# A minibinder at the strand face of ThiS

A lone tryptophan marked the site on the thiamine biosynthesis protein ThiS from Verrucomicrobiota, lying on a face of strands bordered by loops. All structures and binding effects described here were computed, and none was measured in an experiment.

Target: MKVFLNDEARELAGETTVGDLLKDTDLSGLAGWAVAVNEQVVPREETADYELNEGDRVILVQATQGG

Starting binder: PKEEIIEILREVEEDLESKPPEYFPEVKKEAESKVVKALLEEDGPEIQEYLFQLIIALRKSNDREEIIEMVRKVISKIEKQ

Backbone model:
Amino acid sequence: MKVFLNDEARELAGETTVGDLLKDTDLSGLAGWAVAVNEQVVPREETADYELNEGDRVILVQATQGG
Amino acid sequence: PKEEIIEILREVEEDLESKPPEYFPEVKKEAESKVVKALLEEDGPEIQEYLFQLIIALRKSNDREEIIEMVRKVISKIEKQ
């Protein structure tokens, strides 16, 4: 399955969630982050269960602490 | 609040219009930082989606006029909320 994280192609196993895609991203120590799939906001608490599909475009945004 | 977000976006518009072209990568980076902070403080999903679209344009486009037009479009959409 091929998806795009911030316009970079990623090859994933089937039945991969947004949470799985983001696990290799270091989100610790950030003031905040948000994610959208195909321009639809995915609440942070739903990312672990949000299944990705072929061609999905995932946009991750992050803010550093102290801003 | 909606008015604070619009003020941030107008500041981004002015920076894009006023800065010399050799500073364009830095202006885009600063603009993205401001828009991301506004997005993370916004509770409404419709406004968040407009701000996501603007961030995507800031990351992908090297066309200053295209980005300025997107900023104006987003301001207009937020004002209609």
């Amino acid at each position: 399955m091929k998806v795009f994280l911030n316009d970079e192609a990623r090859e994933l196993a089937g039945e991969t969630t947004v949470g799985d895609l983001l696990k290799d991203t270091d989100l610790s120590g950030l003031a905040g982050w948000a994610v959208a799939v195909n321009e639809q906001v995915v609440p942070r608490e739903e990312t672990a269960d949000y299944e990705l599909n072929e061609g999905d475009r995932v946009i991750l945004v992050q803010a550093t602490q102290g801003g | 609040p909606k008015e604070e977000i619009i003020e941030i976006l107008r500041e981004v518009e002015e920076d894009l219009e006023s800065k010399p072209p050799e500073y364009f990568p830095e202006v885009k980076k600063e603009a993205e930082s401001k828009v991301v902070k506004a997005l993370l403080e916004e509770d409404g999903p419709e406004i968040q989606e407009y701000l996501f679209q603007l961030i995507i344009a800031l990351r992908k486009s090297n066309d200053r006029e295209e980005i300025i037009e997107m900023v104006r479009k987003v301001i207009s959409k937020i004002e209609k909320q």

The helical, 81-residue binder met this face through helices 2 and 3. Each variant was compared with the template, the best design up to that point. Replacements always refer to the binder.

## Helix 2 and its neighbours

Replacing leucine 40 with alanine, proline 45 with arginine and glutamate 49 with glutamine was predicted to tighten binding. Ala40 kept only Gly32 of the leucine's target partners, giving up Trp33, Ala34 and Ala63. Arg45 reached target Pro43 and formed a salt bridge with Glu46, while Gln49 hydrogen-bonded to the backbone of target Glu39 and Val41, which the glutamate had only grazed. Credit could not be divided, and all three entered the template.

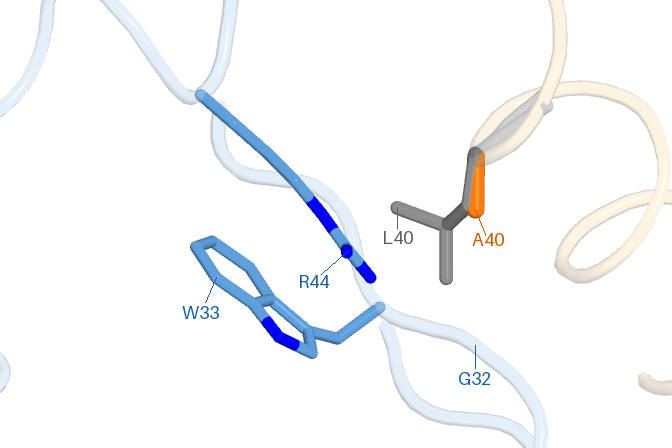
Leucine 40 to alanine near target Gly32, Trp33 and Arg44, with the old binder overlaid on the new pose (old side chain gray, new orange, target blue). Each close-up shows one of several predicted models, with close polar atoms joined by dashes; some don't hold up in repeat predictions, and the text doesn't count them.

The variant bearing lysine 37 to leucine performed like the template in the model. Both side chains lay against target Ala31 and Ala63, suggesting that the lysine's hydrocarbon stem already sufficed. Lys37 stayed.

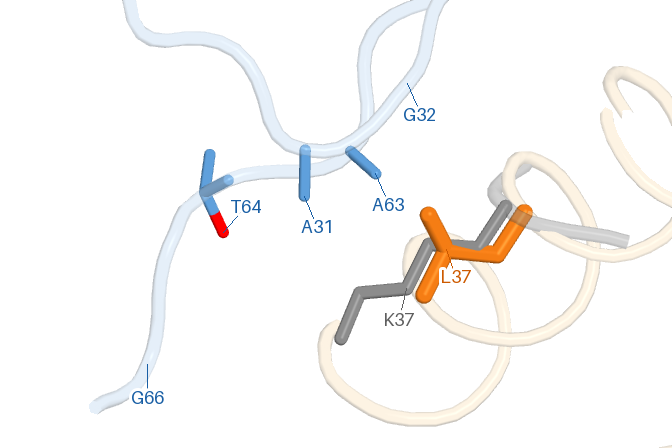
Lysine 37 to leucine near target Ala31 and Ala63.

Changing serine 33 to asparagine strengthened the predicted grip. Serine had scarcely reached the target, whereas asparagine rested on Ala63 and hydrogen-bonded to the Thr64 backbone, probably because its longer side chain spanned the gap. Binder Lys60 also gained a salt bridge to target Asp7. This variant became the template.

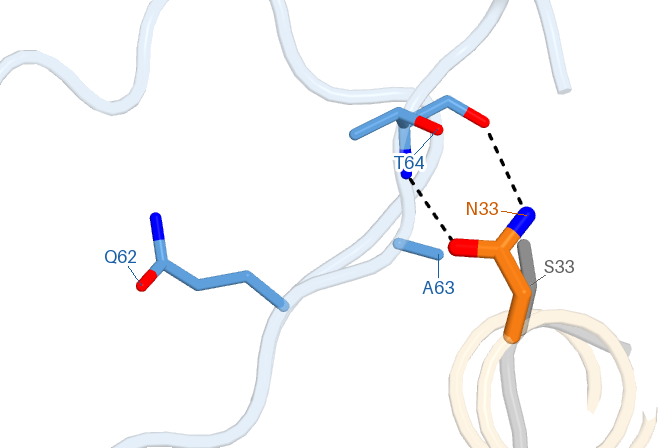
Serine 33 to asparagine near target Gln62, Ala63 and Thr64.

## Helix 3 across target Val41

For lysine 37 to methionine, phenylalanine 52 to tyrosine and isoleucine 55 to proline, the computed verdict was much weaker binding. Met37 and Pro55 preserved their predecessors' contacts, but Tyr52 kept only target Ala36 and Val41, losing Glu39 and Ile59. The added hydroxyl may have suited this largely nonpolar patch poorly, and proline may have distorted helix 3.

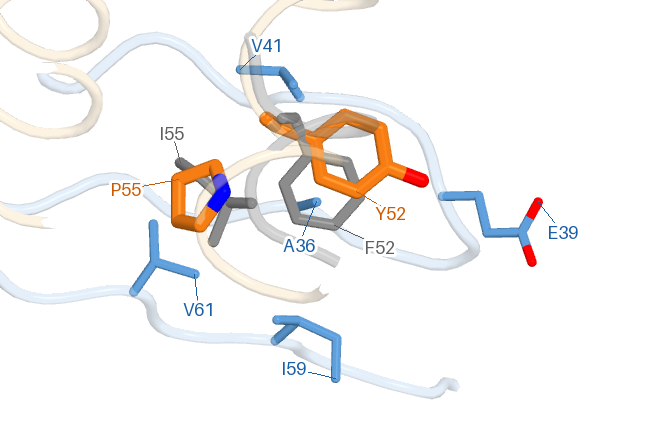
Phenylalanine 52 to tyrosine and isoleucine 55 to proline near target Ala36, Val41, Ile59 and Val61.

Arginine 45 to leucine, glutamine 49 to glutamate and phenylalanine 52 to leucine together were predicted to bind far more loosely. Leu45 left target Pro43, and Leu52 fell short of Ile59. Glu49 lost both backbone hydrogen bonds, consistent with a carboxylate being unable to donate them as an amide can.

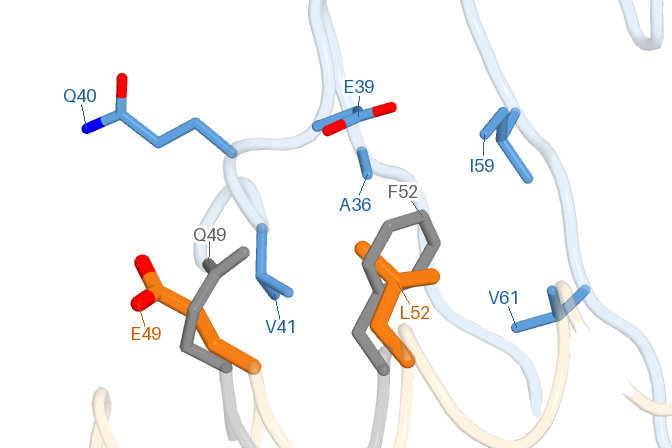
Phenylalanine 52 to leucine and glutamine 49 to glutamate near target Glu39, Gln40, Val41 and Ile59.

Introducing arginine 45 to tyrosine and glutamine 48 to asparagine was expected to weaken binding. Tyr45 gave up target Pro43 and only brushed Gln40 and Val41. The shorter Asn48 still touched Val41, but either replacement could have been responsible.

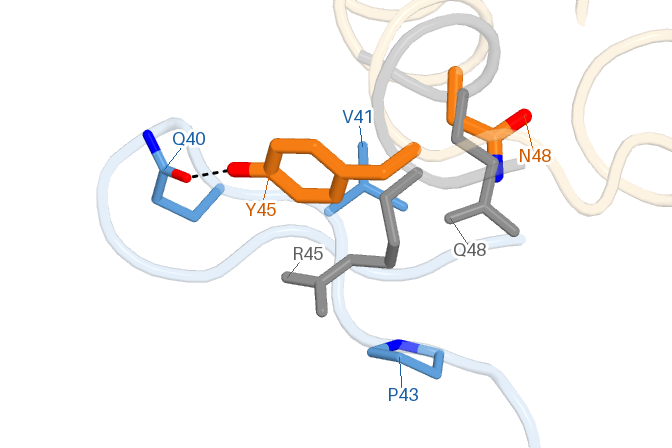
Arginine 45 to tyrosine and glutamine 48 to asparagine near target Gln40, Val41 and Pro43.

## The paired helices and their margins

The variant bearing valine 36 to alanine, alanine 40 to arginine and glutamine 49 to glycine fell far below the template in the prediction. It could not be placed reliably, so its contacts were unknown. In the template, Val36 had covered target Val61, Gln62 and Ala63, and Ala40 had sat against Gly32 with a backbone hydrogen bond to Arg44. Lost packing, crowding and the missing Gln49 amide were all plausible causes.

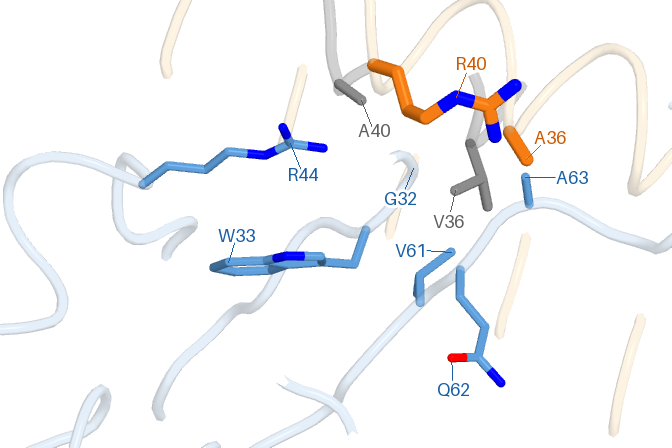
Alanine 40 to arginine and valine 36 to alanine near target Gly32, Arg44, Val61 and Ala63.

Changing glutamine 49 to serine and phenylalanine 52 to aspartate greatly loosened the modelled grip, leaving no dependable binding position. Serine was probably too short to replace the glutamine's backbone bonds. Aspartate put a negative charge where the ring had covered target Ala36, Val41 and Ile59, next to the acidic Glu39.

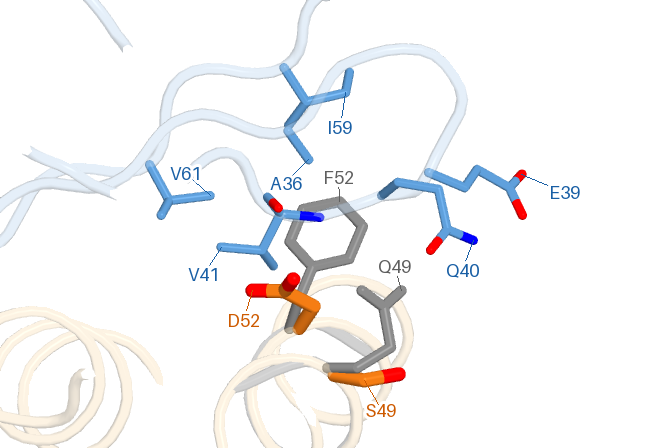
Phenylalanine 52 to aspartate and glutamine 49 to serine, overlaid on the earlier pose, near target Ala36, Glu39, Val41 and Ile59.

For isoleucine 8 to threonine with arginine 59 to lysine, the computed verdict was little difference. Position 8 lay away from the interface. Lys59 traded the arginine's hydrogen bond to the target Leu60 backbone for contact with Val61, so that bond appeared dispensable. The template was retained.

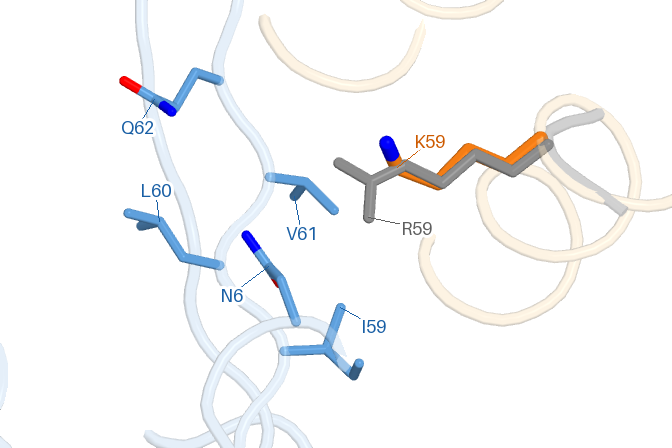
Arginine 59 to lysine near target Leu60 and Val61.

Alanine 40 to arginine with arginine 45 to methionine was predicted to bind far more loosely, and the complex had no well-defined arrangement. Arg40 placed a long, positive side chain where alanine had fitted near target Gly32 and Arg44, suggesting crowding or repulsion. The replacement at 45, which had contacted target Pro43, could also have contributed.

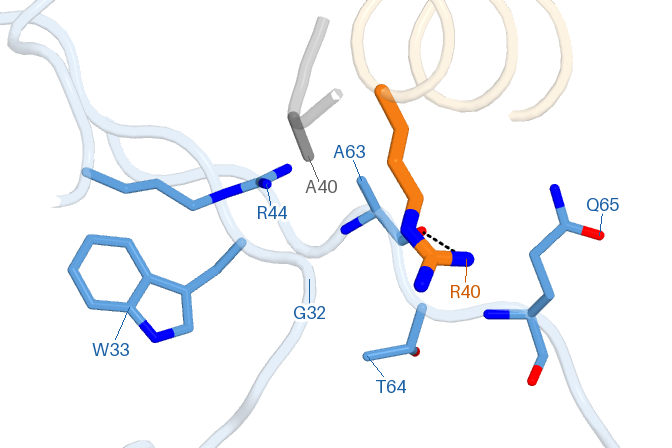
Alanine 40 to arginine near target Gly32, Trp33 and Arg44.

Adding lysine 37 to leucine and alanine 38 to leucine was expected to leave binding about unchanged. Leu37 again matched the lysine's contacts with target Ala31 and Ala63, and neither residue at 38 engaged the target. Neither replacement was kept.

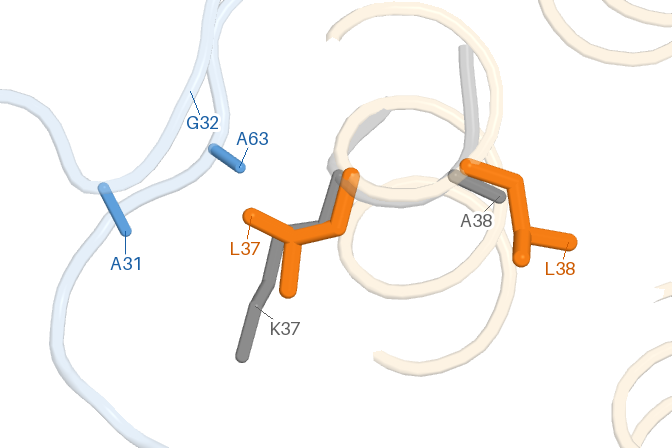
Lysine 37 to leucine and alanine 38 to leucine near target Ala31, Gly32 and Ala63.

The variant bearing asparagine 33 to serine, leucine 39 to glutamate and glutamate 41 to phenylalanine greatly underperformed the template in the model. Ser33 lost the hydrogen bond to target Thr64, reversing the earlier gain. Glu39 still touched target Ala34, but brought a charge against a methyl group, which probably added to the cost. Position 41 made no lasting contact in either form.

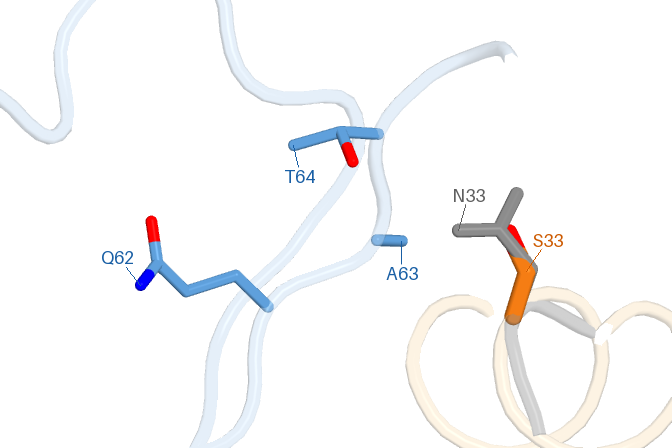
Asparagine 33 to serine near target Gln62, Ala63 and Thr64.

Changing asparagine 33 to isoleucine, glutamine 49 to leucine and arginine 59 to methionine sharply weakened the predicted grip, and no trustworthy pose emerged. The original residues had bonded to the target backbone at Thr64, Glu39, Val41 and Leu60. Their nonpolar successors could not make such side-chain hydrogen bonds, a likely reason for the decline.

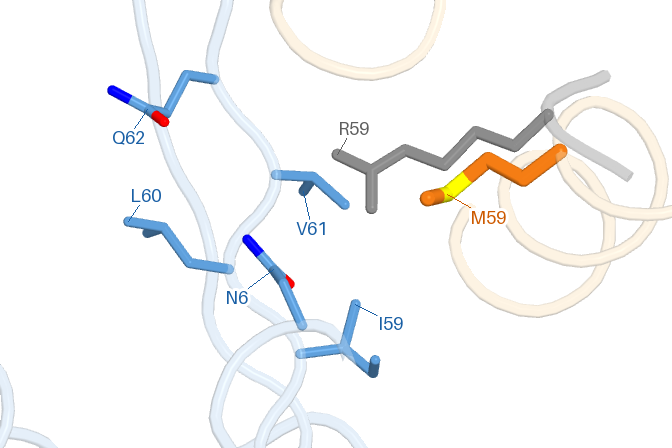
Arginine 59 to methionine, overlaid on the earlier pose, near target Leu60 and Val61.

## Helix 3 near target Ile59, and the surrounding positions

For isoleucine 56 to methionine with lysine 60 to arginine, the computed verdict was tighter binding. The longer, flexible methionine settled against target Ile59, which isoleucine had only skimmed. Arg60 formed a salt bridge with target Glu39 in place of the lysine's bridge to Asp7. Either could have supplied the gain, and both entered the template.

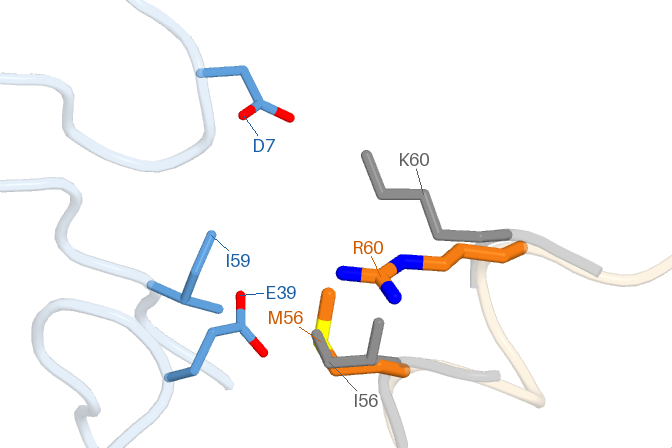
Lysine 60 to arginine and isoleucine 56 to methionine near target Asp7, Glu39 and Ile59.

Aspartate 15 to arginine, arginine 45 to proline and arginine 59 to lysine together were probably indistinguishable from the template in predicted binding. Position 15 stayed clear of the target. Pro45 lost target Val41 and Pro43, while Lys59 lost the Leu60 bond and barely reached Val61. The contacts did not explain this tolerance, which cautioned against blaming earlier declines on losing Arg45 or Arg59 alone. The template stood.

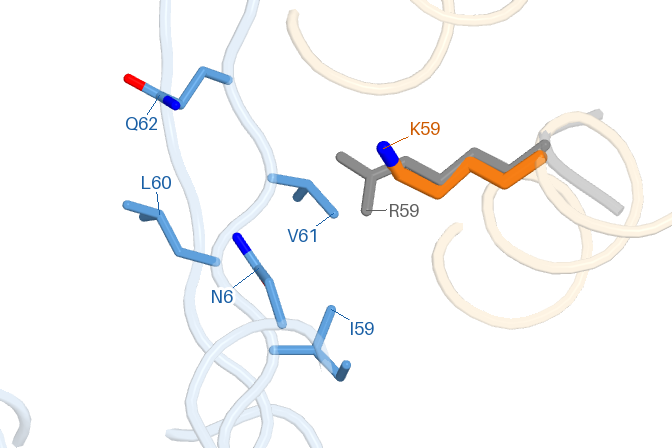
Arginine 59 to lysine near target Leu60 and Val61.

Introducing isoleucine 5 to valine and methionine 70 to glutamine was expected to make no real difference. These positions, in helices 1 and 4, had no stable target contact before or after, and the replacements were not adopted.

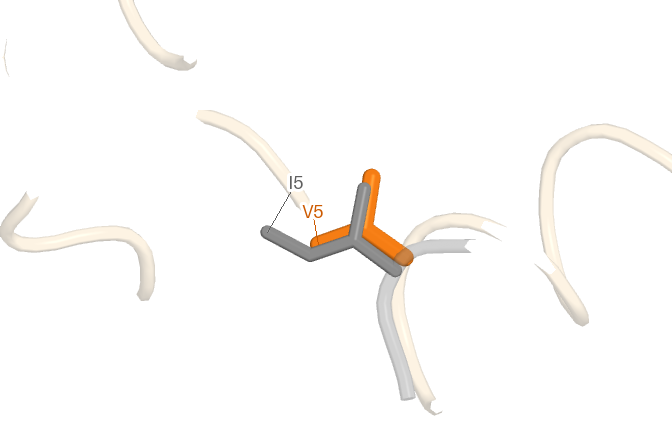
Isoleucine 5 to valine, with no target residue close enough to be drawn.

The variant bearing isoleucine 5 to valine, alanine 38 to leucine and alanine 40 to glycine underperformed the template in the model. Gly40 lost contact with target Gly32 and only grazed Trp33 and Arg44. The other two replacements lay off the interface and had appeared in neutral variants, so glycine was the likely cause, through lost packing or a less stable helix.

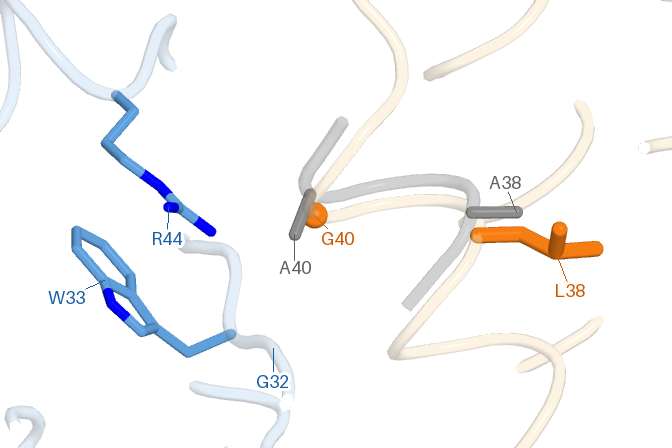
Alanine 40 to glycine and alanine 38 to leucine near target Gly32, Trp33 and Arg44.

## The assembled interface

The best design carried Asn33, Ala40, Arg45, Gln49, Met56 and Arg60. It was predicted to bind far better than the starting binder, with a confidently modelled interface.

Final binder: PKEEIIEILREVEEDLESKPPEYFPEVKKEAENKVVKALAEEDGREIQQYLFQLIMALRRSNDREEIIEMVRKVISKIEKQ

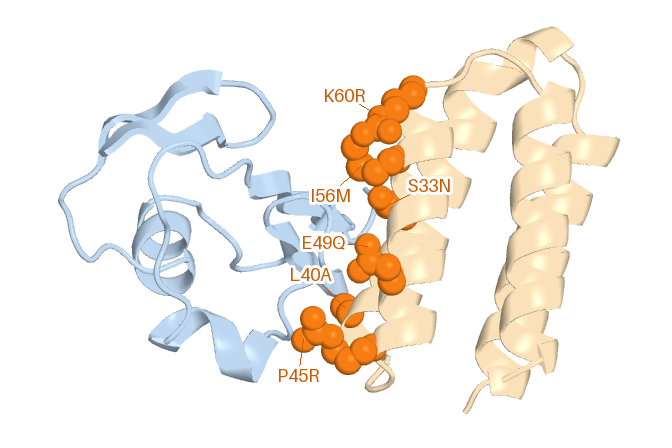
The final complex, with the target pale blue, the binder pale orange and side chains that differ from the start as orange spheres.

The predictions favored a nonpolar centre flanked by amides that reached the target backbone. At the centre, binder Phe52 covered target Ala36, Val41 and Ile59, supported by Val36 and Ile55 on Val61, Leu39 on Ala34 and Met56 on Ile59. On the flanks, Asn33 bonded to target Thr64, and Gln49 to Glu39 and Val41. Alanine suited position 40 beside target Gly32, and Arg60 supplied a positive partner for Glu39. Only the benefit of Asn33 was isolated, and the other preferences were inferred from combined replacements and contacts.

Position 37 accepted lysine or leucine, 59 arginine or lysine, and 45 arginine or proline. The models argued against arginine or glycine at 40, a charge at 39, proline within helix 3 at 55, replacing Phe52, and giving up the amides at 33 and 49.